Client: What is the starting design, and how does it sit?

The target, an EthD domain-containing protein from Achromobacter: MQDEIVYLLASQKDPVITAFRDHWNKHCDLWIQEMDAGQLSVATLTGNVMLSLRESLPIFLRAIPPKDRRAFNLAYRGMVIATFPDFYEQDESELDAIIARGKIRNDDEFHLIEFYFEQQQNIDPDSSASAALRQLMDDFEFREH

The starting minibinder, 63 residues long: MSDEKTLKVFQLAVEYYKETLESGKLSKSEAYKYRKDLRFLEAGVKVFKEAIKNGEEPPLPFF

Backbone model:
């Protein structure tokens, strides 16, 4: 199973992975052009690069058969951490703080929880972790601001 | 083709962050955040440089 996941990623023949790579290539061209034209700051570019890498996991999870998603998630995260040890640290610290507090405070926190919830739904929709995230989101959406 | 463009993106970002850190204009907390971003970007440069040098595909999770 892990060998199949590594093969899938390395082969880049899967239609979802190919589409993601094509999208990335188009963005790199656009970003270089925009920076040359003074229309994109390098700080914004860096945020876009990190966002793209962060969002690739949910995209790939949907391409993996449900029975294999937990193992794929572990292998994928392992590869990212091997290269970028701190990549997930800030998101996970913020997530832990929200869970410990038991309450989402604002839209930015909601989007973080929603992002993590969607990944958890793809891996194990019936888990207590999924239920806990769902409850946080429901409490926020039900509550008036 | 695509690897070289990805490498250029990482290299440009590294240049920006190094220049900003060297400016002396950042607060202590800002500099800390910039150094974390810089570590991420330098790891990307290293990975793509090695892949291009060796004629290999870079790890997919970077794009």
């Amino acid at each position: 199973m892990q060998d199949e996941i590594v093969y899938l990623l390395a082969s880049q023949k899967d239609p979802v992975i190919t589409a993601f790579r094509d999208h990335w290539n188009k963005h790199c061209d656009l970003w270089i052009q925009e920076m040359d034209a003074g229309q994109l700051s390098v700080a914004t570019l860096t945020g876009n690069v990190m966002l793209s890498l962060r969002e690739s996991l949910p995209i790939f999870l949907r391409a993996i058969p449900p029975k294999d998603r937990r193992a794929f998630n572990l292998a994928y995260r392992g590869m990212v951490i091997a290269t970028f040890p701190d990549f997930y640290e800030q998101d996970e610290s913020e997530l832990d703080a929200i869970i410990a507090r038991g309450k989402i405070r604002n839209d930015d926190e909601f989007h973080l929880i929603e992002f993590y919830f969607e990944q958890q739904q793809n891996i194990d929709p019936d888990s207590s972790a999924s239920a806990a995230l769902r409850q946080l989101m429901d409490d926020f959406e039900f509550r008036e601001h | 083709m695509s690897d070289e463009k990805t490498l250029k993106v990482f290299q440009l970002a590294v240049e920006y962050y190094k220049e900003t850190l060297e400016s002396g204009k950042l607060s202590k907390s800002e500099a800390y955040k910039y150094r974390k971003d810089l570590r991420f970007l330098e790891a990307g440069v290293k990975v793509f440089k090695e892949a291009i040098k060796n004629g290999e595909e870079p790890p997919l999770p970077f794009f």

Consultant: Its first helix lies along target W24, I32 and T46, its second reaches target F84 and F87, and its tail meets target R21 and Y76. All structures and outcomes here are computed, with no measurements behind them. Each trial is compared with the parent, the best design so far.

Client: Any binding benefit from L41E with F62N?

Consultant: None. They're a predicted liability, and no reliable pose emerges. In the parent, second-helix L41 rests against target T46, while tail residue F62 grazes target W24 and L53. Losing two hydrophobic side chains may be the cost.

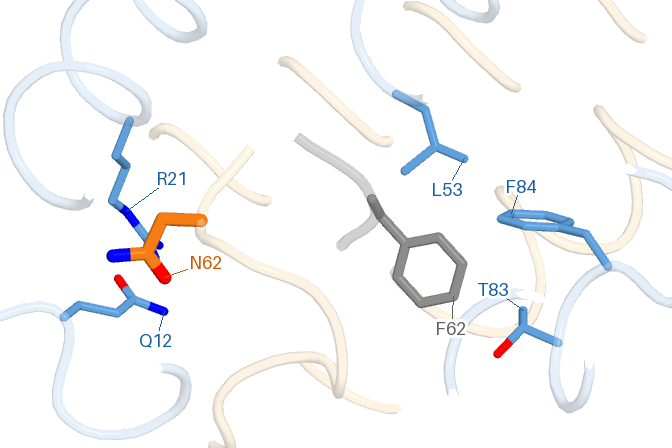
F62N laid onto the parent's pose near target R21, L53 and F84, with the old side chain gray, the new orange and target residues blue. Here and below, any dashes link polar atoms that lie close in one sampled model; some don't hold up in repeat predictions, and the text doesn't count them.

Client: What are E57Q and L60P likely to do to binding?

Consultant: Likely enhance it. In the tail, Q57 gives up a salt bridge to target R21 but packs against it and makes a backbone hydrogen bond with target Q12. L60 has no lasting contact, whereas P60 meets target I17 and F20, perhaps helped by proline's rigidity. The pose shifts, and this becomes the parent.

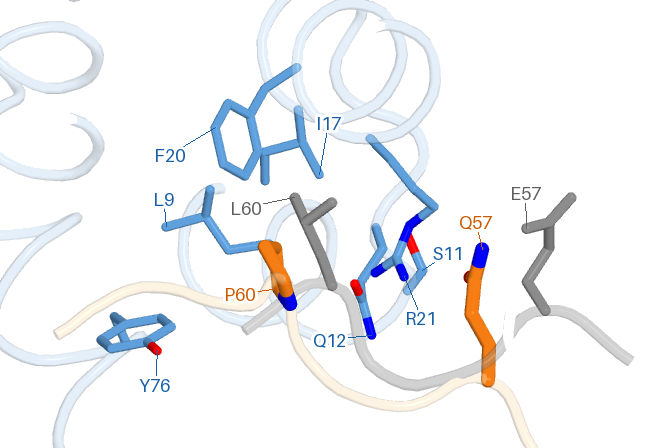
L60P and E57Q near target Q12, I17, F20 and R21.

Client: What's the verdict on Y32N with K33D?

Consultant: Unfavorable: weaker predicted binding. On the second helix, N32 replaces tyrosine's packing against target D108 with a hydrogen bond. Position 33, previously without steady contact, now puts a negative charge near that same aspartate, which probably repels it.

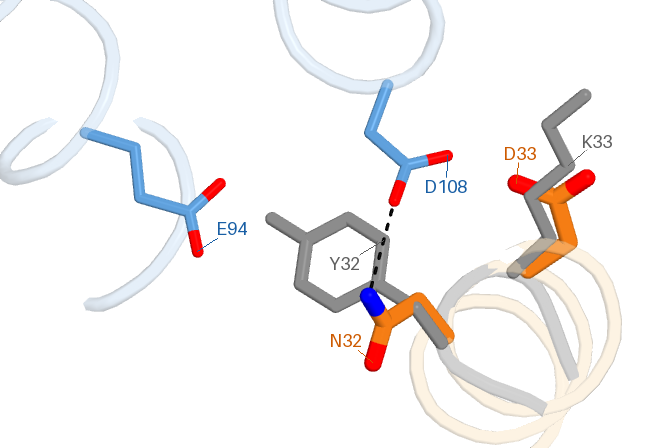
Y32N and K33D near target E94 and D108.

Client: How's binding affected by K36N and F62V?

Consultant: It isn't, really, in the predictions. Second-helix position 36 loses its salt bridge to target D91. V62 leaves target L57 and F72, but touches target F20 and F60 and keeps the backbone hydrogen bond with target Y76. Neither the salt bridge nor the ring seems indispensable, and the parent stays.

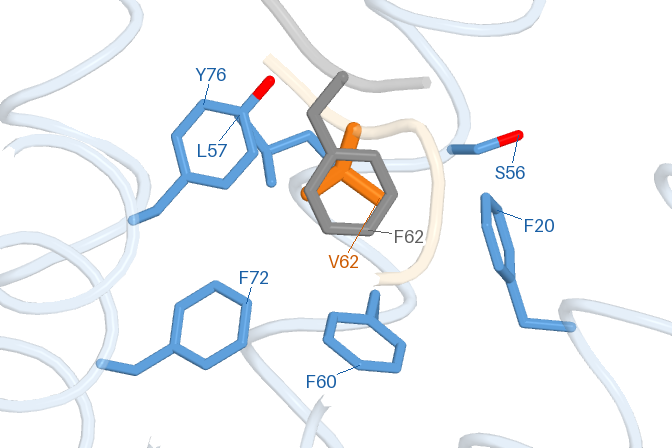
F62V among target F20, F60, F72 and Y76.

Client: Is the version with F10I, A13M and K36Q a better binder than the parent?

Consultant: No, it's predicted to be far poorer, with no trustworthy pose. The parent's first helix sets F10 against target W24 and A13 against target T46, while K36 pairs with target D91. Methionine may crowd a tight spot, but any of the three could contribute.

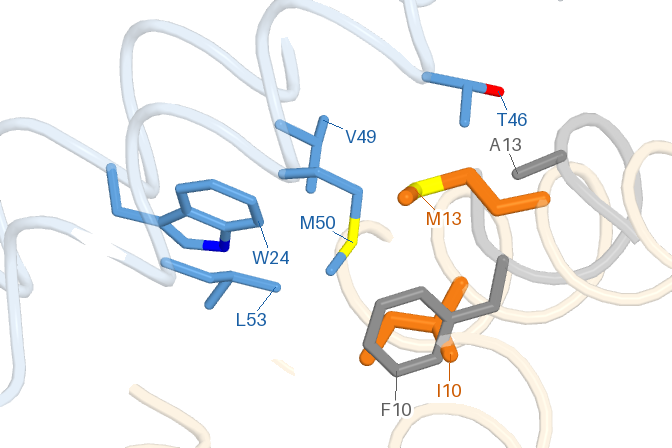
A13M and F10I near target W24, T46 and V49.

Client: True or false: K36R, D37N and A43L together would favor binding.

Consultant: True, and the predicted gain is large. On the second helix, R36 keeps the salt bridge to target D91 and adds packing on target L112. N37 stays against target M50, losing a salt bridge to target R54. Where A43 reaches only target F87, L43 also meets target V80 and F84, plausibly filling a hydrophobic hollow. All three carry forward.

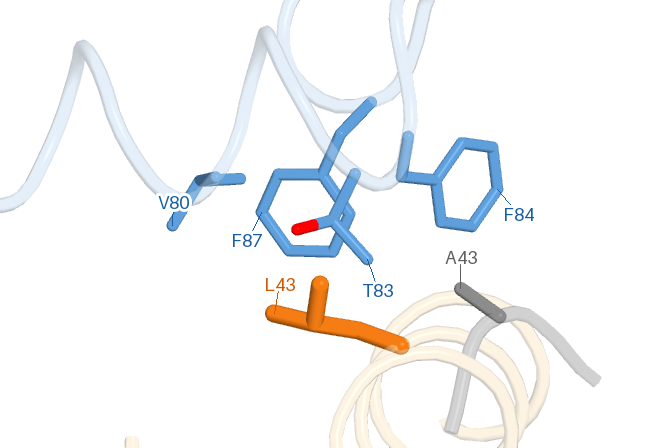
A43L against target V80, T83, F84 and F87.

Client: Any benefit from M1S, A13G and V47I?

Consultant: Yes, a predicted benefit. Binder residue 1 has no stable contact either way, and G13 eases away from target T46. Second-helix I47 packs against target M79, which valine only brushes, and binder Y17 gains target M50. A closer fit may explain it. This is the new parent.

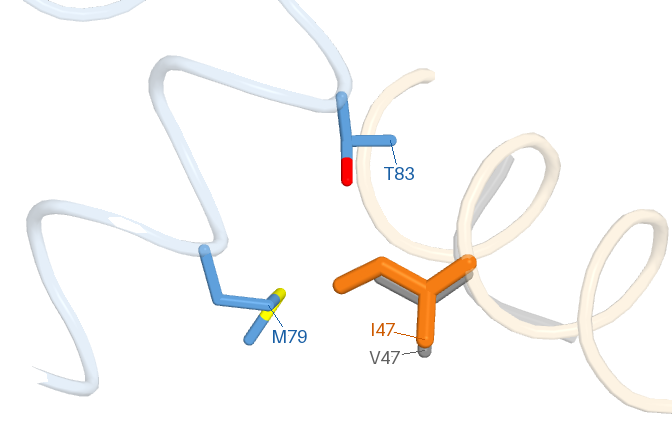
V47I beside target M79 and T83.

Client: What are L43I and P61F likely to do?

Consultant: Likely diminish binding sharply. I43 touches the same target residues as leucine. In the tail, P61 nestles against target F20, W24 and L53, but F61 retains only L53, suggesting a poorer fit. Binder Y32 also loses target E94 and D108.

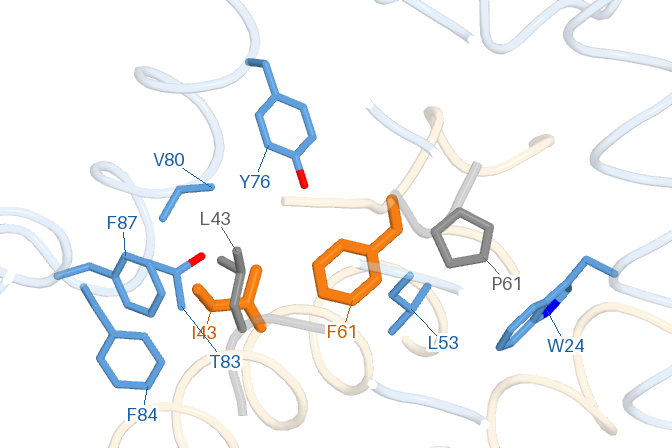
L43I and P61F near target W24, L53, V80 and F84.

Client: What's the verdict on G13A, R36K and F40H?

Consultant: Unfavorable: much weaker predicted binding. A13 regains target T46, and K36 still pairs with target D91 but leaves target L112. Second-helix F40 lies against target F87 and F115; H40 trades F115 for target Y76. The more polar ring may suit this aromatic patch less well.

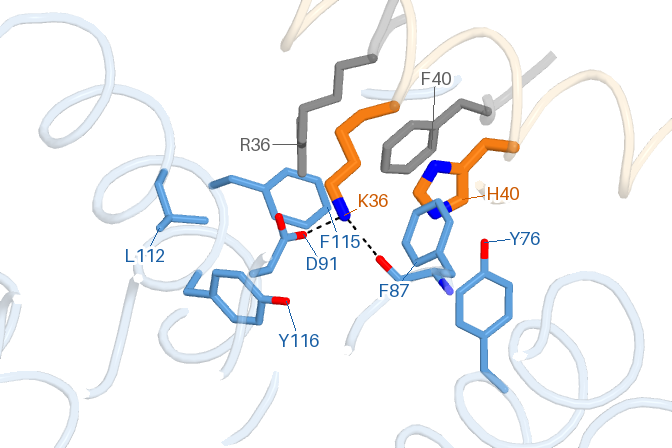
R36K and F40H near target F87, D91, L112 and F115.

Client: How's binding affected by P59S and F62Y?

Consultant: Very negatively, by prediction. In the tail, S59 hydrogen-bonds to target A10 and R21, where proline makes only glancing contacts. Y62 keeps its backbone bond but loses packing on target S56, F60, F72 and Y76. Since valine is tolerated alongside K36N, the added hydroxyl or a looser tail may be responsible.

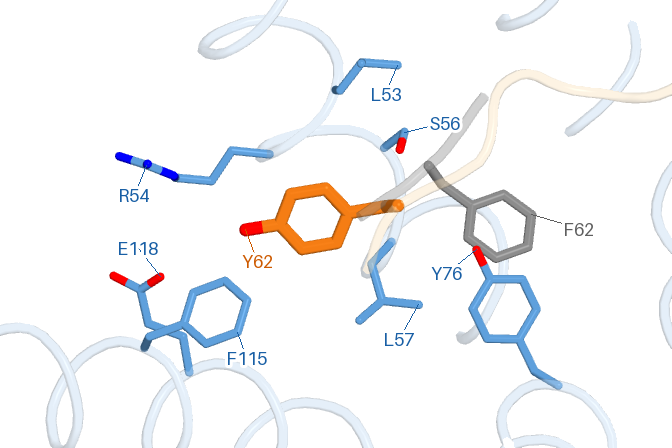
F62Y near target L53, S56, L57 and Y76.

Client: Is the version with F10P, Q57R and P61L a better binder?

Consultant: No, it's expected to be far poorer. P10 loses phenylalanine's contacts with target W24, V49 and L53, and proline tends to disrupt helices. R57 brings positive charge near target R21, where glutamine packs. L61 leaves target F20 and W24 and only skims L53. Each is a plausible cost.

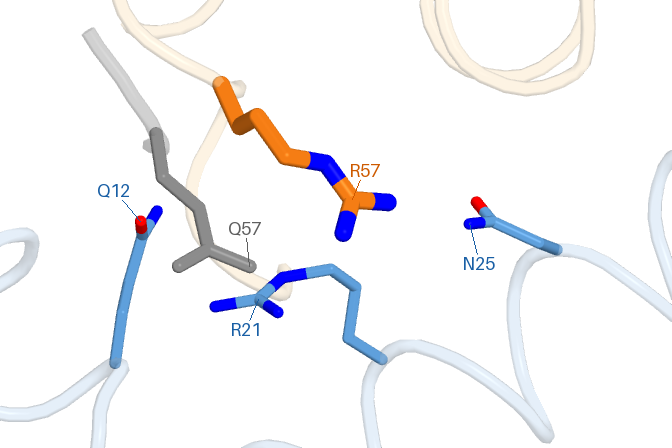
Q57R near target Q12, R21 and N25, with the old binder laid onto the new pose.

Client: True or false: Y17F with L43Y would favor binding.

Consultant: False; they're predicted to disfavor it strongly. First-helix F17 keeps tyrosine's contacts with target T46 and M50. Y43 holds target V80, T83 and F84 but loses F87, and binder R39 loses target F84. Tyrosine may be too bulky for the hollow.

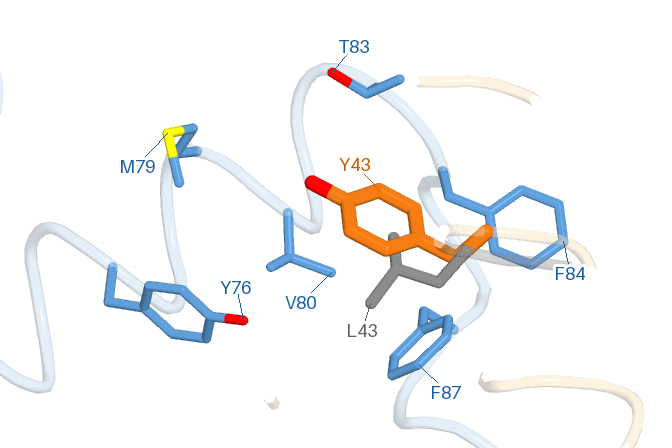
L43Y among target V80, T83, F84 and F87.

Client: Any benefit from T6A, L43A and E50Y?

Consultant: None. They're a major predicted liability. First-helix A6 touches target C28 but loses threonine's hydrogen bond and packing with target W24. A43 keeps only target F84, probably leaving the hollow underfilled. Second-helix position 50 goes from brushing target T83 to touching target M1.

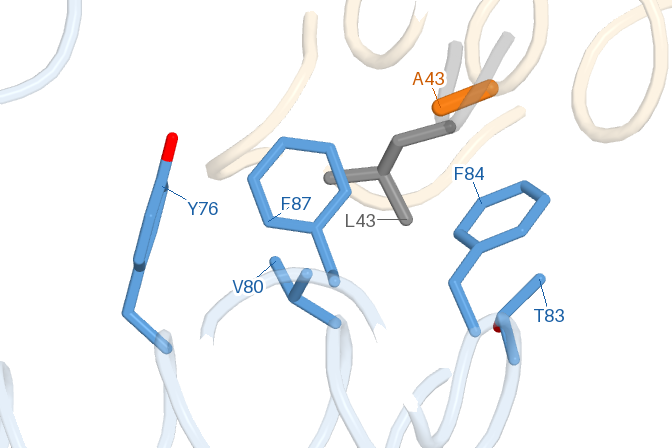
L43A near target V80, T83, F84 and F87.

Client: What are Y32E, R39L and F63L likely to do?

Consultant: Likely diminish binding greatly. E32 loses tyrosine's hold on target E94 and D108, and its charge suits neither. Second-helix L39 still packs on target F84 and F87 but cannot make arginine's bonds to target D91 and the F87 backbone. Terminal L63 keeps target M50 and L53, losing backbone hydrogen bonds with target S56 and L57.

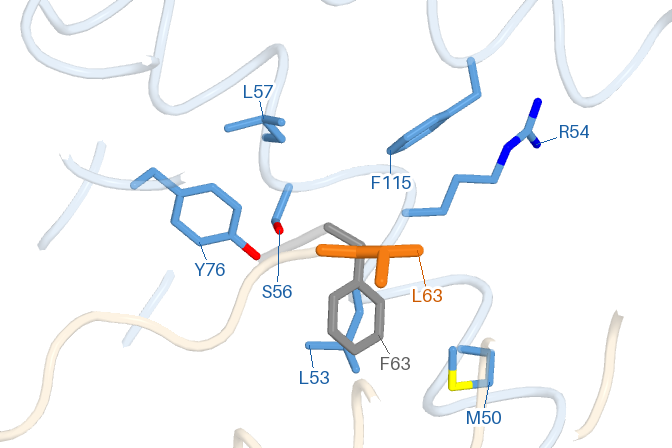
F63L near target M50, L53, S56 and L57.

Client: What's the verdict on R36M with I47W?

Consultant: Unfavorable: weaker modelled binding. W47 spreads beyond target M79 to Y76, V80 and T83, hydrogen-bonding with the last. M36 exchanges target D91 and L112 for F115, and binder S29 and Y32 lose hydrogen bonds to target D108 and E94. Those combined losses may outweigh the extra packing.

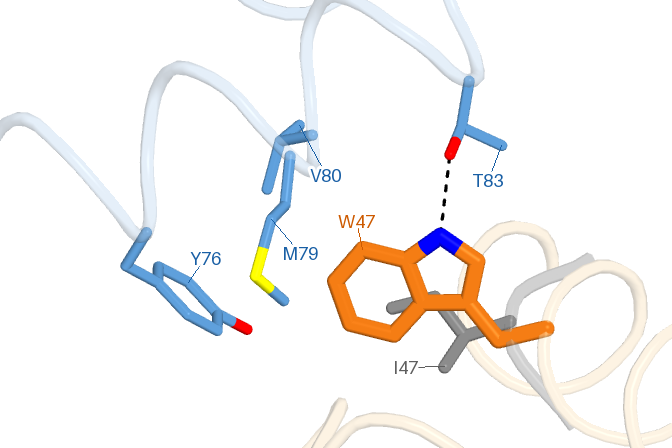
I47W against target Y76, M79, V80 and T83.

Client: How's binding affected by Y17N, L41F and P59E?

Consultant: Negatively, in the predictions. F41 extends from target M50 to T46 and V49, and E59 gains a salt bridge to target R21. However, the shorter N17 leaves target M50 and scarcely reaches T46. Losing that ring, or proline's stiffness, may cost more than the additions supply.

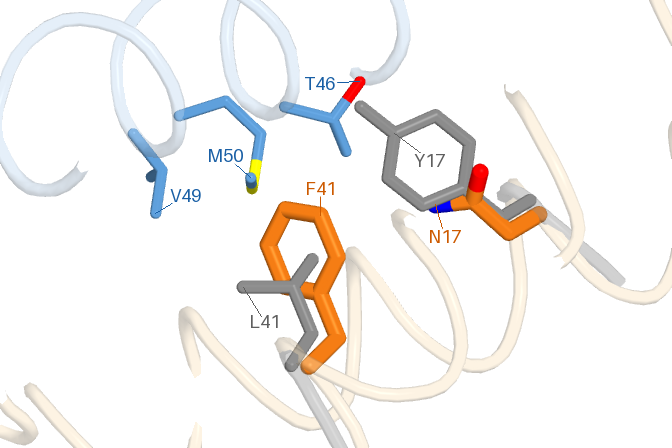
L41F and Y17N beside target T46, V49 and M50.

Client: Is the version with R39H, F40Y and P60I a better binder?

Consultant: No, it's predicted to be far poorer. H39 loses arginine's salt bridge to target D91 and its packing on target F84, while Y40 loses target F115. I60 only grazes target Q12 and R21, whereas proline packs against both, plus target F20 and F60. The second helix and tail both appear to loosen.

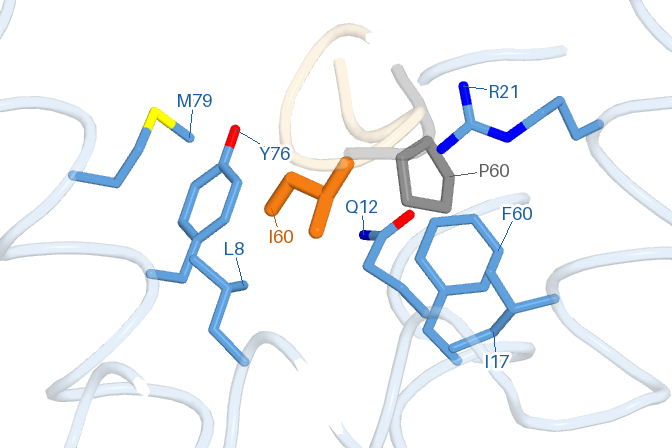
P60I near target Q12, I17, R21 and F60.

Client: Which design comes out best overall?

Consultant: The one carrying M1S, A13G, K36R, D37N, A43L, V47I, E57Q and L60P. It is predicted to bind far better than the start, with a confidently modelled interface.

Its sequence: SSDEKTLKVFQLGVEYYKETLESGKLSKSEAYKYRRNLRFLELGVKIFKEAIKNGEQPPPPFF

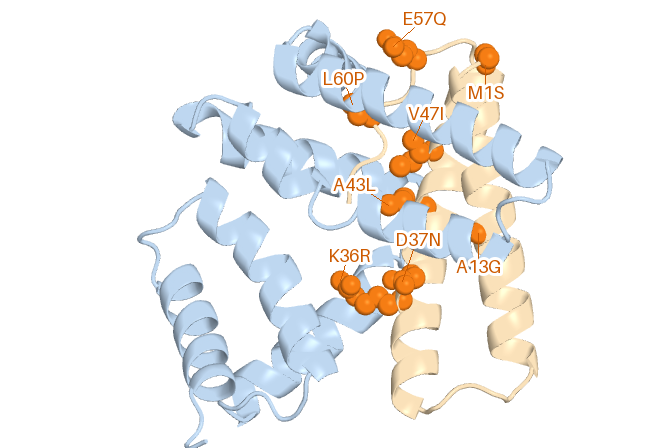
The final complex, with the target pale blue, the binder pale orange and side chains that differ from the start as orange spheres.

Client: So what does this target want from a binder?

Consultant: Every trial combines mutations, so single positions are inferences. On the first helix, the predictions favor T6 and aromatic F10 against target W24, a tiny residue at 13, and a ring at 17 over target T46 and M50.

On the second helix, they favor F40 against target F87 and F115, leucine at 43 among target V80, F84 and F87, and a medium hydrophobic side chain at 47 by target M79. Binder Y32, R36 and R39 combine packing with polar bonds around target D91 and E94.

In the tail, they favor neutral Q57, prolines at 60 and 61 around target F20, and hydrophobic residues at 62 and 63 with their backbone hydrogen bonds intact.

They disfavor negative charge near target D108, positive charge near target R21, proline within the first helix, and more polar rings at binder positions 40 and 62. Extra bulk or a new salt bridge is no guarantee of better predicted binding when established contacts are lost.